The target is a BlaI/MecI/CopY family transcriptional regulator from Bacillota, or possibly one domain of it.

Target sequence: MEKMTDVELQIMDCIWSIGTDVSPSQVLTLLNECFQRGWTLQTLSTYMLRMAGKGYLTYQRKGRVSVYHPLITKDAYFEQTAVDYSKIWGKGVLKRMAAALIKENELSKDDIQDLKDYLDEFDSMGH

The site is largely helical and acidic. One patch runs from Asp13 through Trp16, Ser17 and Ile18 into a loop at Gly19 and Thr20. Others comprise Leu30, Glu33 and Cys34; Thr73, Lys74, Asp75 and Glu79; and Asp110, Asp111 and Asp114.

The binder is a nanobody, numbered sequentially along its chain rather than by an antibody scheme. All structures and binding effects here are computed, not measured.

Starting design, the first lead: EVQLVESGGGVVQPGGSLRLSCVASRINLRRHDMAWYRQTPGNQRDWLATIRSGGVIFYADSVKGRFTVSRDNAKNTVYLQMNSLRPEDTALYYCRDNDRGYWGQGTLVTVSS

Modelled complex:
């Protein structure tokens, strides 16, 4: 599957935030609120149709509206992306990402503790 | 497998309030985007609101100002507070784990005088 462009990822982020059974008008509302895009419905609908052609979405006509469904979950996309980055950056990629986010104040102490707890859970499963 | 169980539905008069709960198992809700939907027979599901893992909340225009989403990570529960209920809010209400695409079974809300 091709990597999403930044624009496509912003659109998919809005779609994943809604979940499924997504209309272009719902996406437009979130896209304009979250990313300050200022797009028209026509512009967004064109992107979403192209993204369906790339296999990110499927859609069907329901009466007068088109209803879209993501073909990949948020978790599945980011899991594959993390694996791909680990092949480029090596086994240290997790540490490098954490360090960068800490430097930018993007990880709170609670976030750090949650990560520690998650890793401890993994160890207690007998590895 | 993720299990999501909604509760708190019931019959209420117009103008009334209800609080729905969605209890999750086998996931840590802190790490997931969680959404509320509703559905009437013969219609597609209507998205109502999402609370993201980072705490940002989005609402559909139809419920903005009347419905409030919150989350209690210690109880692994997401809530939908519904105020100023109207007959058109009558529906089966679902929660969804948007990260993994799993749905709850739904809880019925009936608003009638």
């Amino acid at each position: 599957m091709e990597k999403m462009t930044d624009v496509e990822l912003q659109i998919m982020d809005c779609i994943w935030s809604i979940g499924t059974d997504v209309s272009p008008s719902q996406v437009l509302t979130l896209l304009n609120e979250c990313f300050q895009r200022g797009w028209t419905l026509q512009t967004l609908s064109t992107y979403m149709l192209r993204m369906a052609g790339k296999g990110y979405l499927t859609y069907q006509r329901k009466g007068r509206v088109s209803v879209y469904h993501p073909l990949i979950t948020k978790d599945a996309y980011f899991e594959q992306t993390a694996v791909d980055y680990s092949k480029i950056w090596g086994k240290g990629v997790l540490k490098r990402m954490a360090a960068a986010l800490i430097k930018e104040n993007e990880l709170s102490k609670d976030d750090i503790q949650d990560l520690k707890d998650y890793l401890d859970e993994f160890d207690s499963m007998g590895h | 497998e993720v299990q999501l169980v909604e509760s708190g539905g019931g019959v209420v008069q117009p103008g009334g309030s209800l609080r729905l709960s969605c209890v999750a198992s086998r996931i840590n809700l802190r790490r997931h985007d969680m959404a509320w939907y509703r559905q009437t027979p013969g219609n597609q599901r209507d998205w109502l609101a999402t609370i993201r893992s980072g705490g940002v909340i989005f609402y559909a225009d139809s419920v903005k100002g009347r419905f409030t989403v919150s989350r209690d990570n210690a109880k692994n529960t997401v809530y939908l507070q519904m105020n100023s209920l109207r007959p058109e809010d009558t529906a089966l209400y679902y929660c969804r784990d948007n990260d993994r695409g799993y749905w709850g079974q739904g809880t019925l809300v009936t608003v009638s005088s």

## Variant 1

Put simply, R31Y, D99E and R100K are predicted to leave binding about as before. In CDR1, Tyr31 still rests on target Asp114 but loses arginine's salt bridge. In CDR3, Glu99 trades a backbone bond with target Asp75 for contact with target Lys74, while Lys100 preserves the Asp75 salt bridge. The starting design remains the current lead.

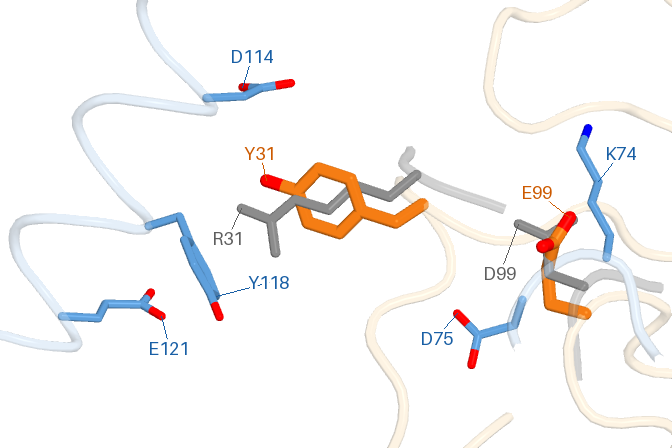
R31Y and D99E near target Lys74, Asp75 and Asp114, with old side chains gray, new ones orange and target residues blue. Here and below, any dashes link polar atoms that lie close in one sampled model; a bond that most other predictions lack is treated as absent in the text.

## Variant 2

The R30G, T50S, F58P mutant looks like a step backward in the predictions. Gly30 abandons target Asp110 and Asp114, and binder Arg31 loses its salt bridge too. In CDR2, Ser50 keeps threonine's contacts, but Pro58 reaches only target Leu30, releasing Ser17 and Cys34. Either weakened patch could be responsible.

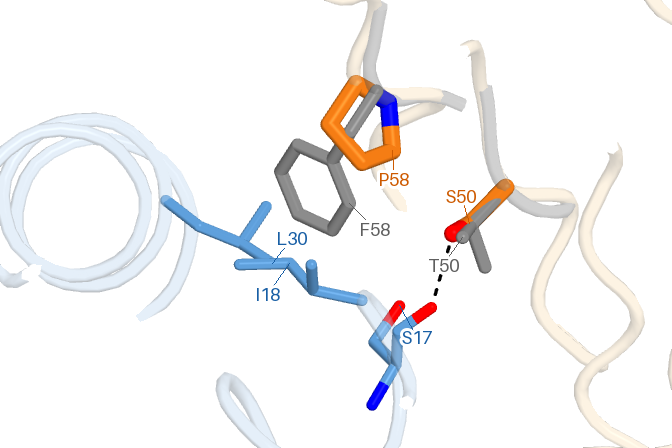
F58P and T50S near target Ser17, Ile18 and Leu30, with the old binder laid onto the new pose.

## Variant 3

In simulations, the R96G, N98D, D99K variant is predicted to bind far less favorably than the current lead. No reliable arrangement emerges, so only the old contacts offer clues. Binder Arg96 lay against target Gly19 and Thr20, and binder Asn98 hydrogen-bonded to the backbone of target residues 16 to 18. Aspartate lacks asparagine's side-chain hydrogen-bond donor, one plausible cause.

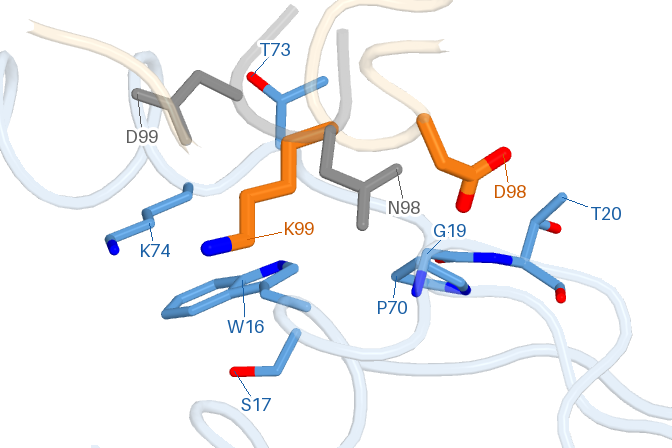
N98D and D99K near target Trp16, Ser17 and Lys74, with the variant laid onto the earlier design's pose.

## Variant 4

With F58L and D99T, the modelled association seems to hold. Leu58 lets go of target Ser17 but still covers Leu30 and Cys34, suggesting that this hydrophobic patch needs no aromatic ring. Thr99 removes a like charge beside target Asp75 but also loses the backbone bond there. Neither edit is kept.

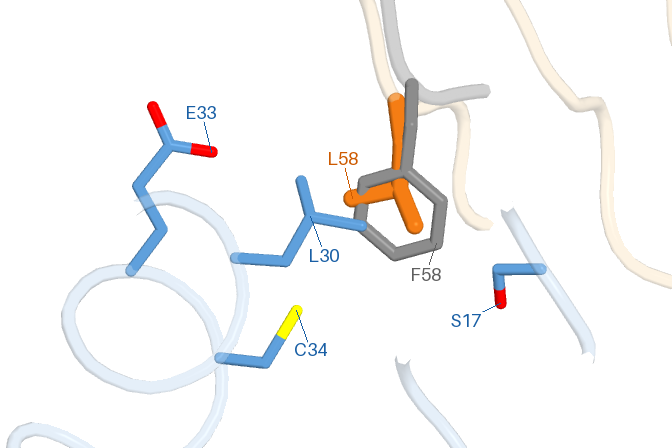
F58L beside target Ser17, Leu30, Glu33 and Cys34.

## Variant 5

Given R52P and R100L, the binder is expected to bind far worse. Its Arg52 paired with target Asp13 and hydrogen-bonded to Ser17, while its Arg100 paired with target Asp75. Neither replacement can form a salt bridge, and proline may distort CDR2, although the complex is too uncertain to show this.

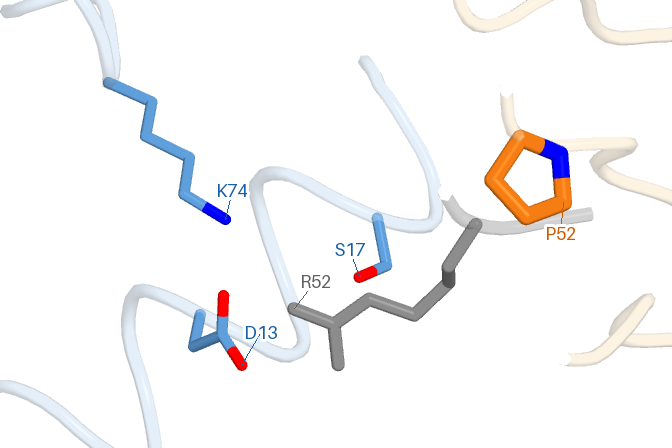
R52P near target Asp13, Ser17 and Lys74.

## Variant 6

Put simply, N28Q, R31S and F58Y loosen the predicted grip. Gln28 loses only a glancing contact, but Ser31 gives up both target Asp114 and Tyr118. Tyr58 still covers target Leu30 and Cys34. Serine may be too short for its position, though binder Tyr37 and Asn98 also each lose a bond to the target backbone.

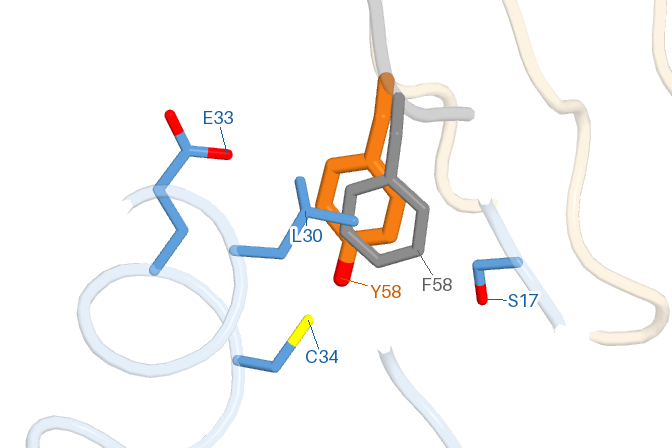
F58Y beside target Ser17, Leu30, Glu33 and Cys34.

## Variant 7

The R31F, R52N, F58L mutant comes out as a computed setback. Phe31 touches target Asp114 without bonding to it, and Leu58 retains only target Cys34. Asn52, short and neutral, loses both target Asp13 and Ser17, a likely cost that new backbone bonds elsewhere apparently cannot offset.

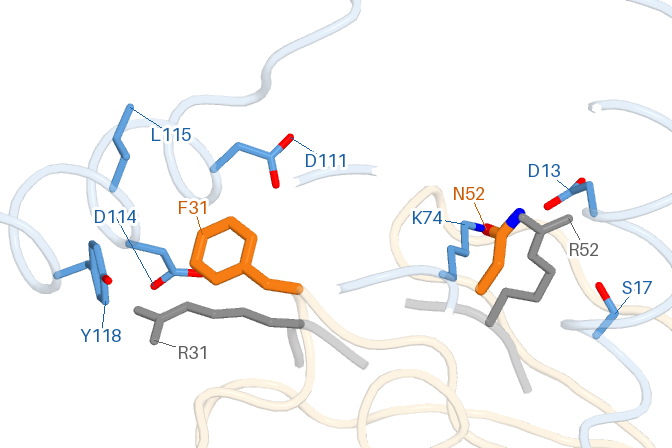
R31F and R52N near target Asp13, Ser17 and Asp114.

## Variant 8

In simulations, the A35P, T50G, D99E variant is predicted to bind less favorably than the current lead. Pro35 only grazes the target, and Gly50 loses threonine's hold on target Ser17. Glu99 gains hydrogen bonds along target residues 73 to 75, but the salt bridges of binder Arg31 and Asp33 disappear. Extra contacts in one loop need not improve the whole.

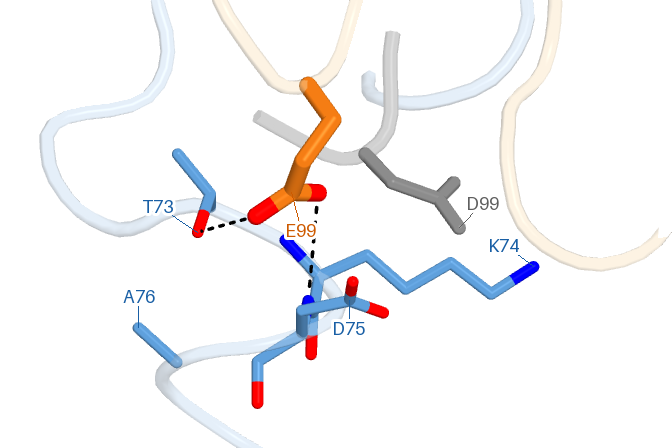
D99E beside target Thr73, Lys74 and Asp75.

## Variant 9

With R31Y, R52K and F58L, the predicted association improves, and this becomes the current lead. Tyr31 replaces a salt bridge to target Asp114 with a hydrogen bond to Asp111, still leaning on Asp114. Lys52 preserves the bonds to target Asp13 and Ser17, and Leu58 covers target Leu30 and Cys34. Variant 7 differs only at positions 31 and 52, so the hydroxyl, the positive charge or both probably separate the two.

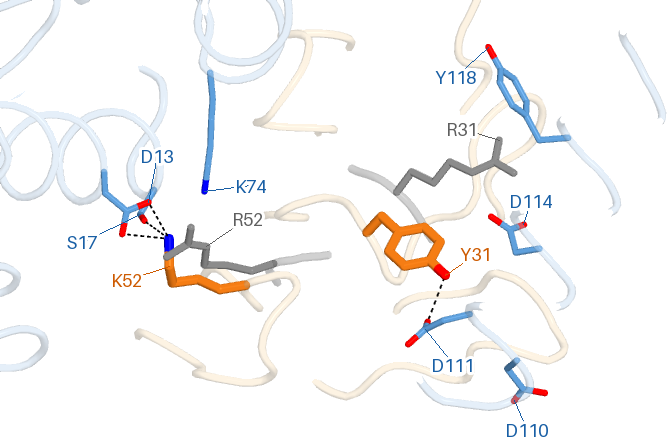
R31Y and R52K near target Asp13, Ser17, Asp111 and Asp114.

## Variant 10

If the binder is given Y31W, K52R and L58H, it is expected to bind worse. Trp31 spreads onto target Leu107 but loses the Asp111 hydrogen bond. Arg52 repeats lysine's contacts, and His58 exchanges target Cys34 for a bond to Glu33. The altered polarity at position 31 or 58 may suit the surface less well.

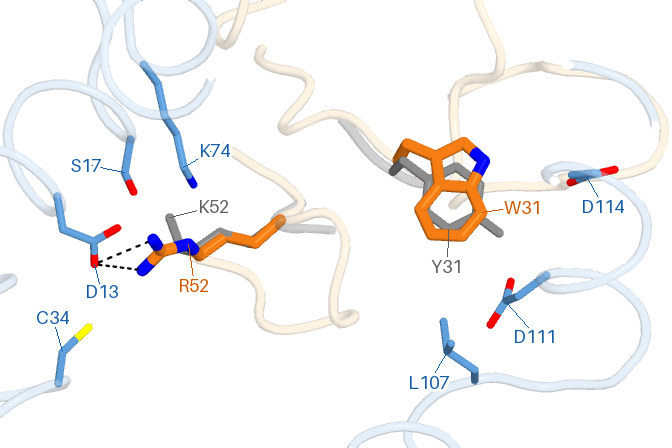
Y31W and K52R near target Asp13, Ser17, Leu107 and Asp111.

## Variant 11

Put simply, R30K, Y31P and N98G are predicted to make the binder stick less tightly. Lys30 moves its salt bridge from target Asp111 to Asp114, and Pro31 holds on to neither. Gly98 has no amide side chain to bond with the backbone of target Trp16 and Ser17. Two patches thus lose hydrogen bonds together.

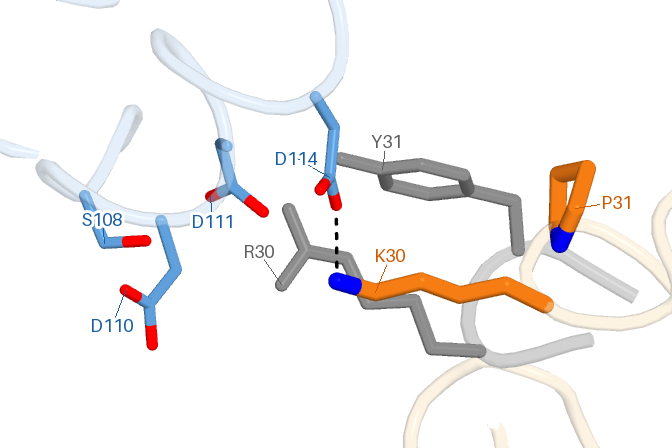
R30K and Y31P near target Asp110, Asp111 and Asp114.

## Variant 12

The D33N, R96S mutant looks like a step down in predicted binding. Asn33 removes a like charge near target Asp13 but sacrifices the salt bridge to Lys74. Ser96 no longer reaches target Gly19, and binder Trp103 leaves target Thr20. Relieving the repulsion apparently does not repay these losses.

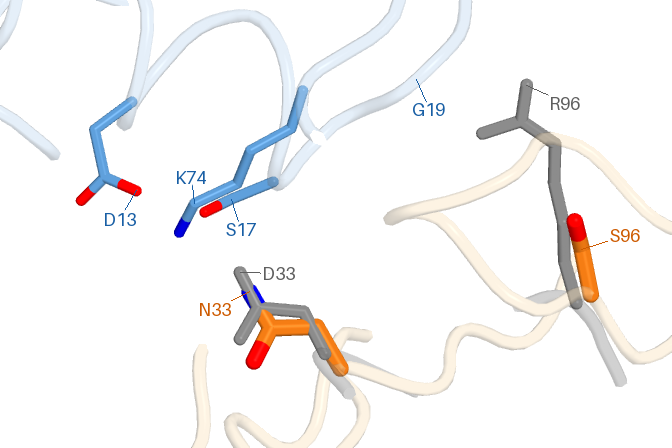
D33N and R96S near target Asp13, Gly19 and Lys74.

## Variant 13

In simulations, the N28R, R96N variant is computed to bind about as favorably as the current lead, which stays. Arg28 turns a hydrogen bond with target Asp114 into a salt bridge, while Asn96 loses target Gly19. Either these effects cancel or the Gly19 contact matters little, which would point toward D33N in variant 12.

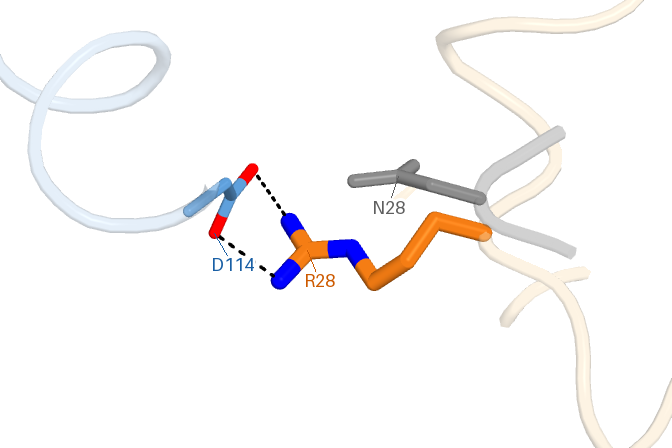
N28R beside target Asp114.

## Variant 14

With K52D and R96Q, the predicted association deteriorates sharply. No trustworthy complex forms, but Asp52 would put a negative charge where lysine paired with target Asp13. Since variant 13 tolerates losing binder Arg96, the charge reversal is the likelier cause.

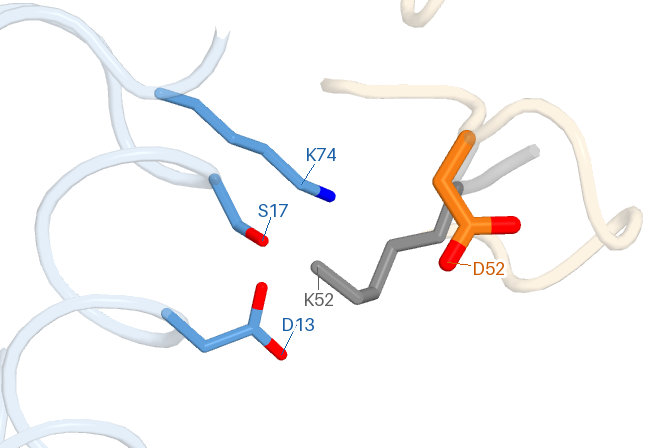
K52D near target Asp13, Ser17 and Lys74.

## Variant 15

Given N28L, V56I and D99N, the binder is expected to bind better, and all three edits join the current lead. Leu28 drops a bond to target Asp114, and position 56 stays out of steady contact. Asn99 keeps aspartate's backbone bond to target Asp75 and adds bonds to Thr73, Lys74 and Asp75, while binder Arg100 gains target Glu79. A neutral amide plausibly suits this acidic spot, though D99N is not tested alone.

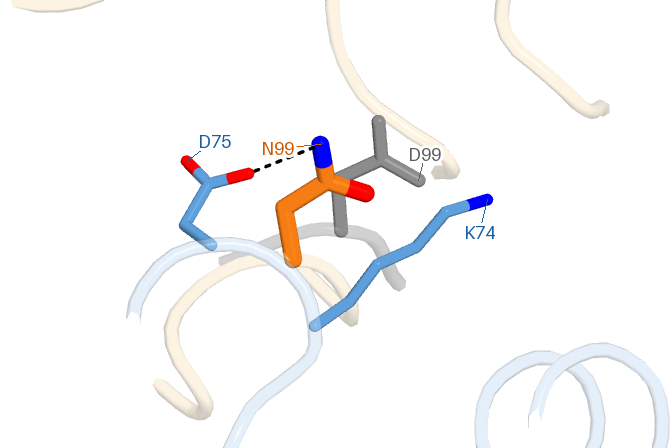
D99N beside target Lys74 and Asp75.

## Variant 16

Put simply, H32Y, T50Y and K52S greatly weaken predicted binding. Binder His32 only brushed target Asp75, whereas binder Thr50 and Lys52 both held target Ser17. Tyr50 may be too bulky there, and Ser52 cannot form the salt bridge to target Asp13. Without a dependable structure, both explanations remain tentative.

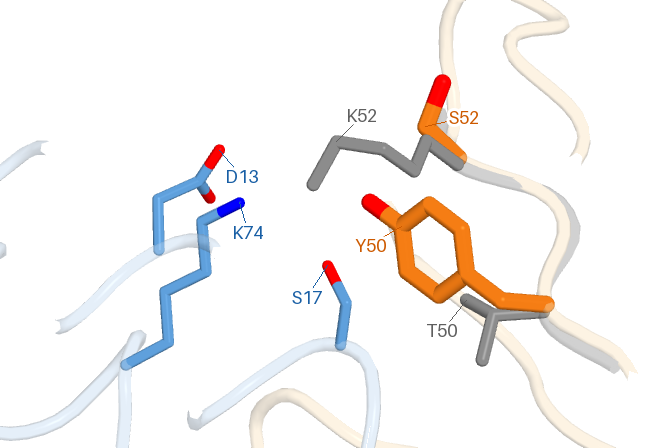
T50Y and K52S near target Asp13, Ser17 and Lys74, with the variant laid onto the earlier design's pose.

## Variant 17

The Y31L, N99F, R100S mutant looks like a loss in the predictions. Leu31 leaves target Asp114 and only skims Asp111. Phe99 gains contact with target Phe78 but keeps just one of asparagine's hydrogen bonds, and Ser100 loses the salt bridges to target Asp75 and Glu79. Hydrophobic contact seems a poor substitute on this charged surface.

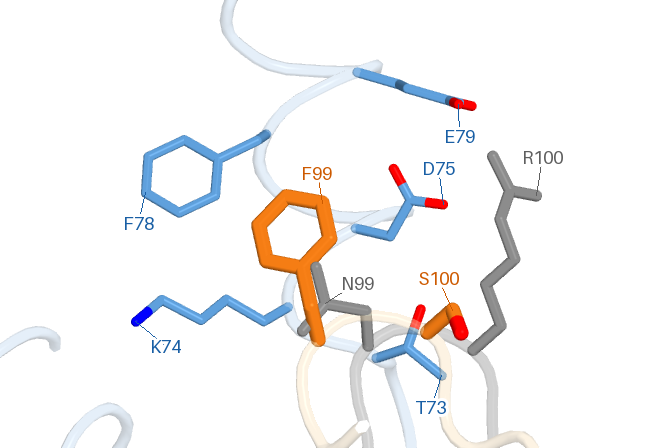
N99F and R100S near target Lys74, Asp75, Phe78 and Glu79.

## Variant 18

In simulations, the R30T, T50V, L58I variant is predicted to bind about as well as the current lead and is not adopted. Thr30 loses the salt bridge to target Asp114, Val50 touches target Ser17 without a hydrogen bond, and Ile58 retains only target Leu30. The contacts do not explain this tolerance, but none of the lost ones appears essential.

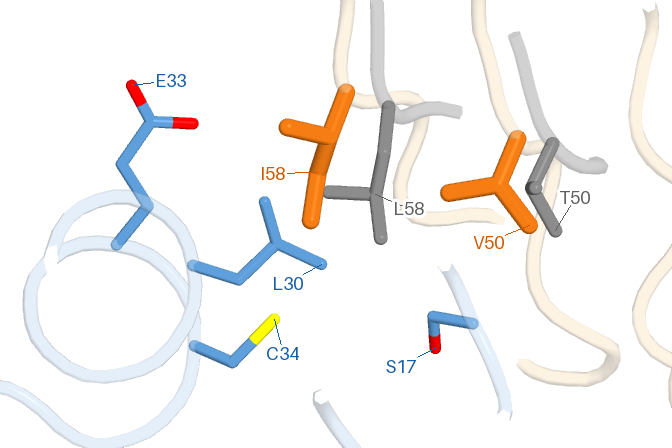
L58I and T50V near target Ser17, Leu30 and Cys34.

## Variant 19

With L29V and I57Q, the modelled association improves, and both edits are kept. Neither position touches the target steadily, before or after. Elsewhere, binder Arg30 bonds to target Ser108, binder Tyr37 regains target Thr20, and binder Arg96 bonds to target Gly19 again. Any benefit is presumably indirect, perhaps through the positioning of CDR1 and CDR2.

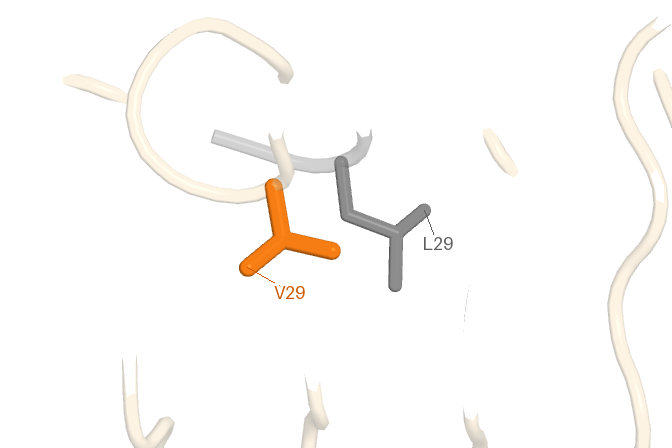
L29V, with no target residue close enough to be drawn.

## What the predictions favor

Variant 19 is the best design overall, with a confidently modelled interface and far better predicted binding than the start. It carries N28L, L29V, R31Y, R52K, V56I, I57Q, F58L and D99N.

Final design: EVQLVESGGGVVQPGGSLRLSCVASRILVRYHDMAWYRQTPGNQRDWLATIKSGGIQLYADSVKGRFTVSRDNAKNTVYLQMNSLRPEDTALYYCRDNNRGYWGQGTLVTVSS

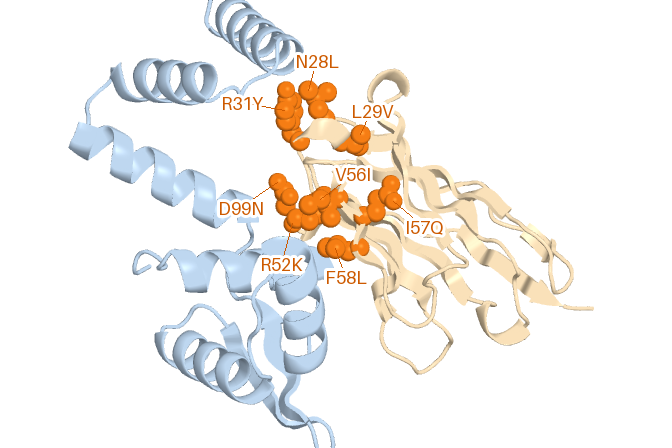
The whole final complex, with the target pale blue, the binder pale orange and changed side chains as orange spheres.

Because edits always come in groups, preferences at single positions are inferences. The clearest is for lysine or arginine at binder position 52, reaching target Asp13 and Ser17; every variant without one fares worse. In CDR3, the predictions favor Asn98 against the backbone of target Trp16 and Ser17, Asn99 along target residues 73 to 75, and a positive residue at 100 for target Asp75. In CDR1, they favor Tyr31 by target Asp111 and Asp114, and Asp33 opposite target Lys74.

Binder position 58 suits a hydrophobic side chain such as leucine over target Leu30 and Cys34, and position 50 suits threonine or valine against target Ser17. Binder Arg30 and Arg96 appear replaceable. The framework also contributes, with binder Tyr37, Trp47 and Trp103 around target Ile18 and Thr20, and binder Lys64 opposite target Glu33, though none is varied. The predictions argue against prolines or glycines at contact positions, bulk at binder position 50, and removing or reversing the charges at binder positions 33, 52 and 100.